The starting design was an 82-residue minibinder set against cytochrome c oxidase assembly factor 1 homolog from Bdelloidea. All structures and outcomes here were computed, and none was confirmed by experiment.

Target sequence: MAFKFAVIGSSMVLVGYTTYKFMLKPNPKIYTEKPFFDEALLLTRGYKPITEKLVEPIQPLKIDTSNEFNNLTLLGAQIQIPIRGAQRSGIVYCYATRDSLDDEWHVDKLEFKSNNQPNRYLFYDRSLRRVPTPFEQEFLDYKKELEEKKAKESMTSSTTPAPV

Starting binder sequence: SRLRRILDGLNAEAEEIVRNSPILQQYTEYDPNGVLVLRMTDEEFKEHAENPGDDPDFKKYFFALRQNLQTIEEILEIIAAQ

Here is the predicted structure of the unmutated complex.
Amino acid sequence: MAFKFAVIGSSMVLVGYTTYKFMLKPNPKIYTEKPFFDEALLLTRGYKPITEKLVEPIQPLKIDTSNEFNNLTLLGAQIQIPIRGAQRSGIVYCYATRDSLDDEWHVDKLEFKSNNQPNRYLFYDRSLRRVPTPFEQEFLDYKKELEEKKAKESMTSSTTPAPV
Amino acid sequence: SRLRRILDGLNAEAEEIVRNSPILQQYTEYDPNGVLVLRMTDEEFKEHAENPGDDPDFKKYFFALRQNLQTIEEILEIIAAQ
Repeated sequence: MAFKFAVIGSSMVLVGYTTYKFMLKPNPKIYTEKPFFDEALLLTRGYKPITEKLVEPIQPLKIDTSNEFNNLTLLGAQIQIPIRGAQRSGIVYCYATRDSLDDEWHVDKLEFKSNNQPNRYLFYDRSLRRVPTPFEQEFLDYKKELEEKKAKESMTSSTTPAPV
Repeated sequence: SRLRRILDGLNAEAEEIVRNSPILQQYTEYDPNGVLVLRMTDEEFKEHAENPGDDPDFKKYFFALRQNLQTIEEILEIIAAQ
């Protein structure tokens, strides 16, 4: 009698655990809705060696929520983001954190692996970014001024039809 | 003139970065136009990053130089388009 109850109890716990895993898989939106997902894609699309290899447009594919690599805690995340270009596919390994629950998320590191190659390599590391040097900042200021000038010219020329 | 002054400044900053990194000195050269070029493969980067020897700040200088040279390349593209 006691042995039968123990076996039945263990089986019901195992069945409950298995059913829970199959029925309550996390929604990929828990990852894709976070700011670090969009930041990772932006950084990846701005990295020429990846965009030249895969060929634009670069599109994210569905995140596999059963992948044990993928983890989201209150202050940290790591995810594999499958991506596809016009010619090739690969995986972006994204590592993100925030300093507190009130702080913005940021990407710490990005690694990339092409599906047709065994090597995985780091292409972004936030800790190794530096403040723009004085001349790098002057160029950023130049670009900002140029874009503001173009926006003003667009507004004033909106009353004049563009040439065909 | 503004872009040319910025470009001259960025070249000076790139040379300072290389001066501080014995590894980067081995992999940088000037092209025929006098532009500083970094000729390091991903495999060479990985090897030195794992074993920097007398250049403990190599990764810091590498990413700094790459950011600087990318800025120079962008400026040169803007000038060529004008």

Binder helices 1 and 4 lay against the target helix that carried F135, F139 and Y142. From helix 1, L3, I6 and L10 covered these aromatic rings, while R2 and R5 formed salt bridges with target E145 and E138. From helix 4, T71, E74, I75 and I78 gathered around target F139, while F63 and A64 met the target loop at L128 and R130.

Mutations below are all in the binder. Each variant was made from and compared with the reference, the best design up to that point.

## Variant 1: V35→S/A64→Q/I75→V

In silico, V35→S/A64→Q/I75→V left affinity for the target about the same. Binder position 35 had no lasting target contact with either side chain. Q64 still rested against target R130, though without alanine's backbone hydrogen bond, and the smaller V75 kept a nonpolar contact with target F139. The starting design remained the reference.

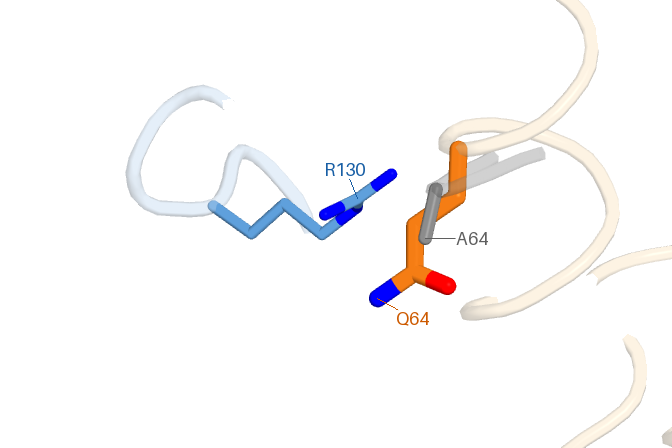
A64→Q beside target R130, with the old side chain in gray, the new one in orange and the target in blue. The close-ups each come from a single predicted structure, whose polar contacts are dashed; the text goes by what most predictions agree on, which may be fewer bonds.

## Variant 2: Q67→R/E73→W/E74→F

With Q67→R/E73→W/E74→F, predicted affinity fell sharply, and the mutations were dropped. In the reference, binder Q67 hydrogen-bonded to target E136, and E73 and E74 paired with target K48 and K143. The variant could not be placed reliably. Trading two salt bridges for bulky rings was a plausible cause, but no single mutation could be blamed.

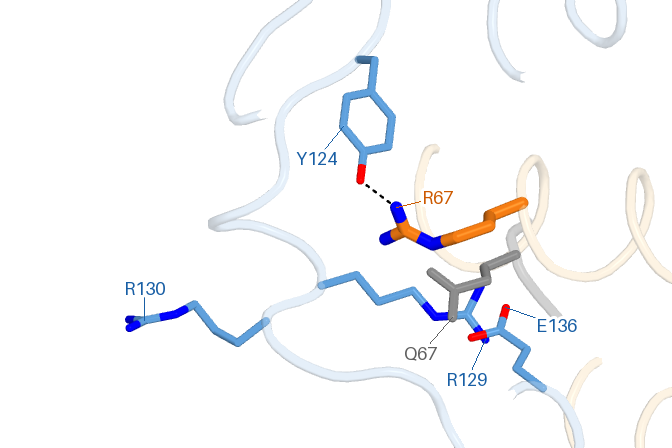
Q67→R with target Y124, R129, R130 and E136.

## Variant 3: A64→Y

According to the structural model, A64→Y left binding essentially unaffected, and it was not kept. Like glutamine, tyrosine lay against target R130 but lacked the backbone hydrogen bond. The position seemed to have room for a large side chain without rewarding it.

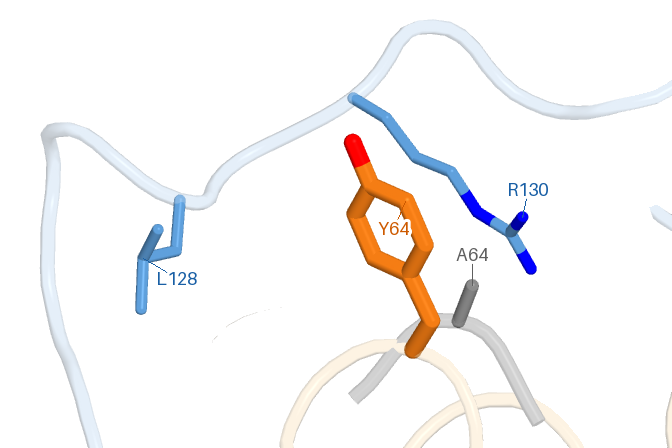
A64→Y with target L128 and R130.

## Variant 4: L10→G

When L10→G was made, predicted recognition of the target deteriorated greatly, so leucine stayed. It had nestled against target F135 and E136, and without it the binder had no dependable placement. Glycine removes the nonpolar side chain and also tends to destabilize a helix, and either effect could have contributed.

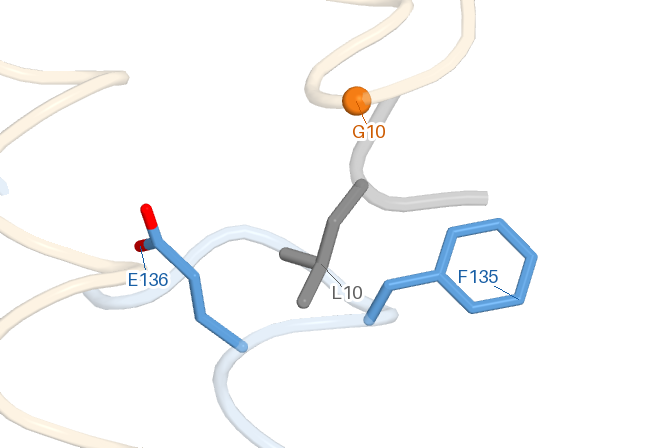
L10→G laid onto the reference pose, with target F135 and E136.

## Variant 5: A64→S

The A64→S variant was predicted to bind the target better and became the reference. Serine retained alanine's packing and backbone hydrogen bond with target R130 and added a side-chain hydrogen bond. Binder Q67 also settled against that arginine. A small hydroxyl group apparently engaged R130 without sacrificing the backbone bond, as glutamine and tyrosine had.

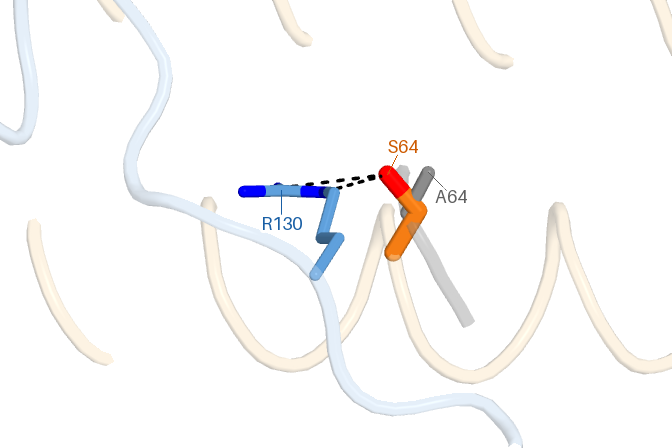
A64→S with target R130.

## Variant 6: K46→Q/Q67→E/I78→E

In silico, K46→Q/Q67→E/I78→E raised affinity, and all three mutations were carried forward. Binder K46 had only grazed target R120, and Q46 grazed Y121 and L122 as well. E67 gave up glutamine's packing on target R130 and hydrogen bond to E136, keeping only faint contact with both.

Position 78 moved from target F139 to Y142, where glutamate both packed and hydrogen-bonded. Binder N68 and Q82 also gained hydrogen bonds, to target E136 and Y142 respectively. The new polar contacts may have outweighed the losses, but the gain belonged to the set as a whole.

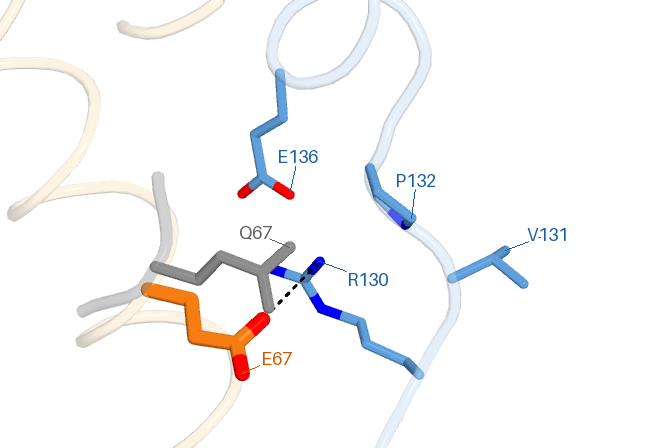
Q67→E with target R130, V131, P132 and E136.

## Variant 7: I75→T

With I75→T, computed affinity decreased steeply, and isoleucine was retained. It had pressed against target F139, whereas threonine held no stable contact and the binder sat differently. Valine, similar in shape to threonine, had been tolerated within variant 1. The likely problem was therefore a hydroxyl group in a nonpolar contact, more than the loss of size.

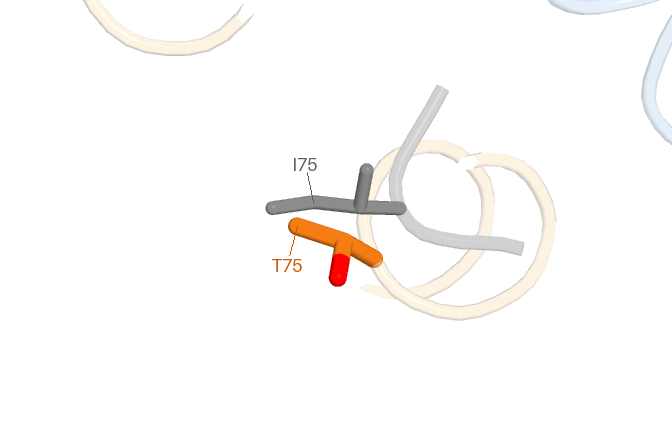
I75→T, with the reference binder laid onto the new pose and no target residue near enough to draw.

## Variant 8: F63→L

According to the structural model, F63→L greatly decreased binding, and it was discarded. In the reference, binder F63 lay among target L122, F123 and L128. With leucine, no trustworthy arrangement of the complex emerged. Hydrophobicity alone seemed insufficient, and this patch probably needed the reach or flat face of the ring.

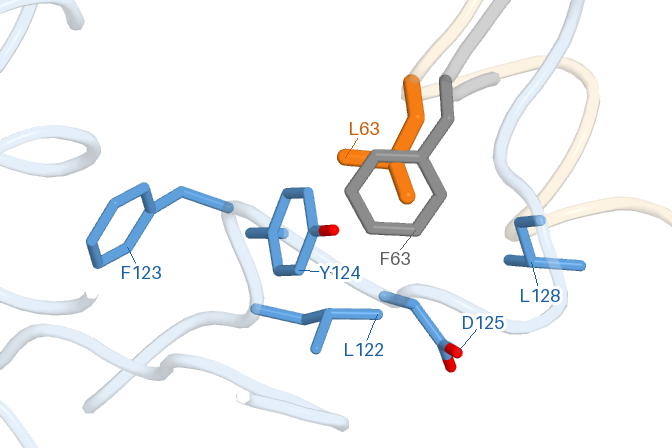
F63→L with target L122, F123, Y124, D125 and L128.

## Variant 9: F45→Q

Once F45→Q was made, modelled recognition of the target improved, giving a new reference. F45, on binder helix 3, had only brushed target L122, whereas glutamine hydrogen-bonded to its backbone. Binder Q46 gained a bond to the same backbone and contact with target Y121, and binder D42 formed a salt bridge with target K53. Amides suit the free backbone groups of a strand, which may have helped seat helix 3.

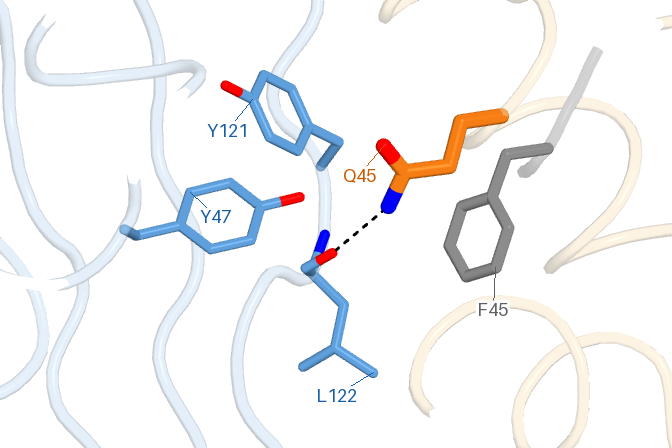
F45→Q with target Y47, Y121 and L122.

## Variant 10: A49→M

The A49→M variant was expected to bind better and took over as the reference. Alanine had made no persistent contact, and methionine only just reached target L122. Binder K59 came to rest on L122 too, while binder Q46 traded its contacts with target Y121 and the L122 backbone for packing and a hydrogen bond at N119. Methionine's own contact explained little, so the benefit may have come from this rearrangement.

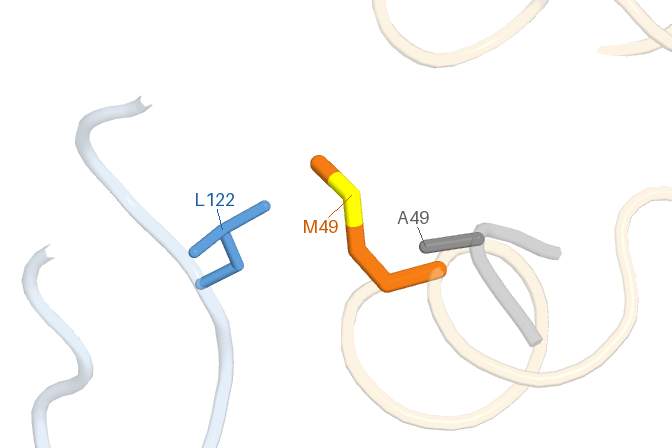
A49→M with target L122.

## Variant 11: R2→P

In silico, R2→P did not appreciably alter affinity, and the reference stood. Proline lost arginine's contact with target Y142 and its salt bridge to E145, and binder E78 lost its hydrogen bond to Y142. These peripheral contacts appeared dispensable. Proline is also usually easier to accommodate at the start of a helix than in its middle.

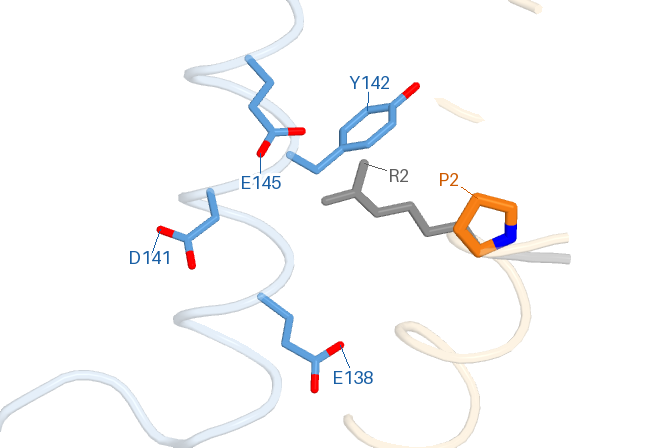
R2→P with target E138, D141, Y142 and E145.

## Variant 12: E78→L

With E78→L, predicted affinity stayed about level, and glutamate was kept. Leucine exchanged the hydrogen bond and packing at target Y142 for contact with F139, the partner of the original isoleucine. The position seemed to offer two comparable options, a polar contact with tyrosine or a nonpolar one with phenylalanine.

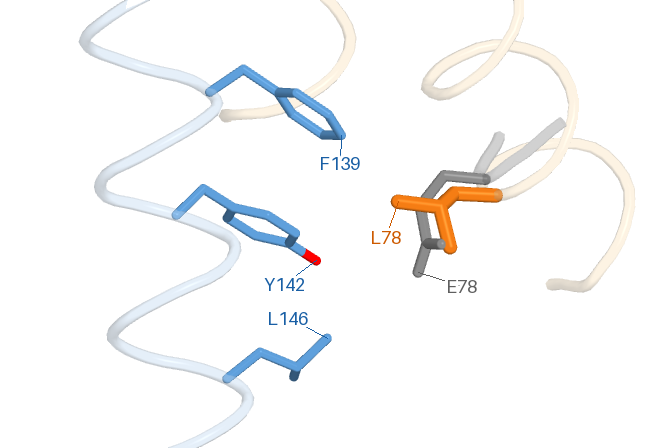
E78→L with target F139, Y142 and L146.

## Variant 13: Q46→E/F62→M/E67→D

According to the structural model, Q46→E/F62→M/E67→D weakened binding severely, and none of it was carried forward. Binder Q46 had hydrogen-bonded to target N119 and the R120 backbone, but E46 merely skimmed R120. M62 lost phenylalanine's marginal contact with target Y47. Binder E67 had by now formed a salt bridge with target R130, which the shorter D67 kept without the accompanying packing.

Binder N68 also lost its bond to target E136, and binder K59 shifted from target L122 to D125 and L128. Removing the amide's hydrogen-bond donor at position 46 may have mattered, but that mutation was not tested alone.

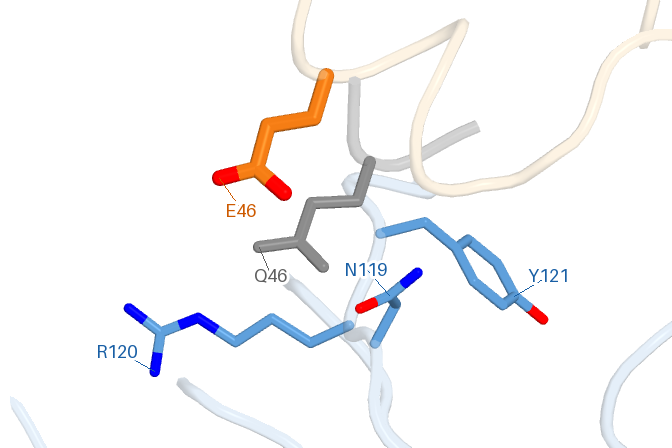
Q46→E with target N119, R120 and Y121.

## Variant 14: D42→L

When D42→L was made, computed recognition of the target became far poorer, so aspartate stayed. Binder D42 had paired with target K53 and leaned on Y121, while the variant's position on the target was uncertain. Leucine cannot balance a lysine's charge, which suggested that the salt bridge helped anchor helix 3.

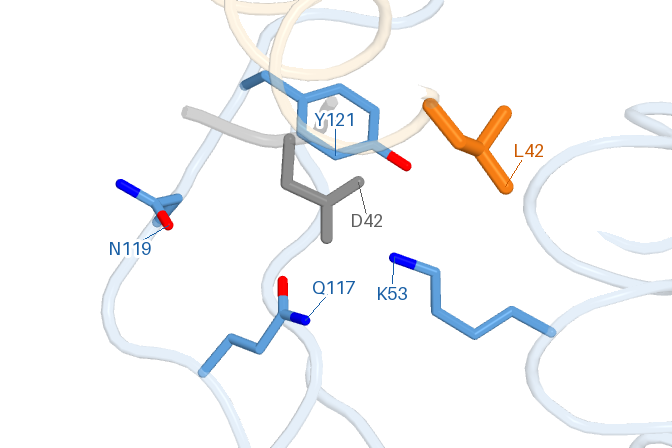
D42→L laid onto the reference pose, with target K53, Q117, N119 and Y121.

## Variant 15: E74→Y

The E74→Y variant was predicted to bind about equally well and did not replace the reference. Tyrosine stayed against target F139 but lost the salt bridge to K143. At target L122, binder M49 packed more closely while Q45 lost its hydrogen bond to the backbone. These changes may have offset one another, and the K143 salt bridge did not appear essential here.

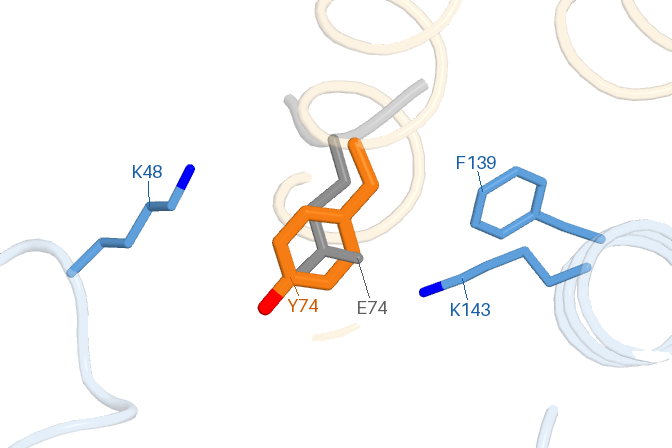
E74→Y with target K48, F139 and K143.

## The final design

The best design overall was variant 10, which carried F45→Q/K46→Q/A49→M/A64→S/Q67→E/I78→E. It was predicted to bind far better than the start, with a confidently modelled interface.

Final binder sequence: SRLRRILDGLNAEAEEIVRNSPILQQYTEYDPNGVLVLRMTDEEQQEHMENPGDDPDFKKYFFSLRENLQTIEEILEEIAAQ

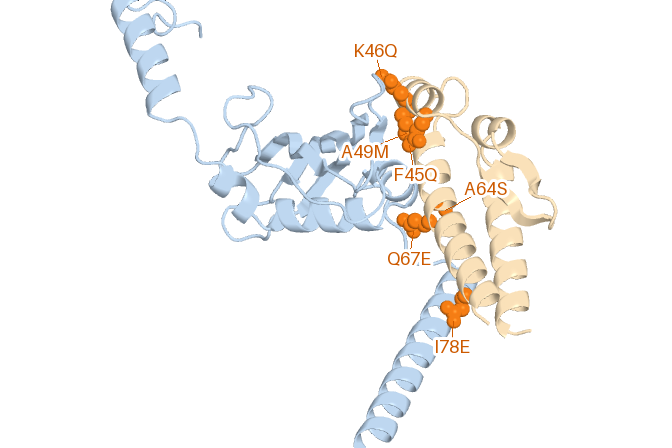
The final complex, with the target in pale blue, the binder in pale orange and side chains that differ from the start as orange spheres.

## What the target wanted from a binder

The predictions favored nonpolar anchors at three binder positions: leucine at 10 against target F135, an aromatic ring at 63 against target L122, F123, Y124 and L128, and an aliphatic side chain at 75 against target F139. Around these they favored serine at 64 for target R130, an acid at 42 for target K53, and glutamine at 45 for the target L122 backbone, with methionine nearby at 49. Binder Q46, E67 and E78 were favored as a group, while positions 2, 74 and 78 each tolerated a very different side chain.

The single mutations to avoid, by these predictions, were L10→G, F63→L, I75→T and D42→L, which removed an anchor, shrank it, made it polar or erased a paired charge. Q67→R/E73→W/E74→F and Q46→E/F62→M/E67→D, each of which disturbed several polar contacts at once, were also strongly disfavored.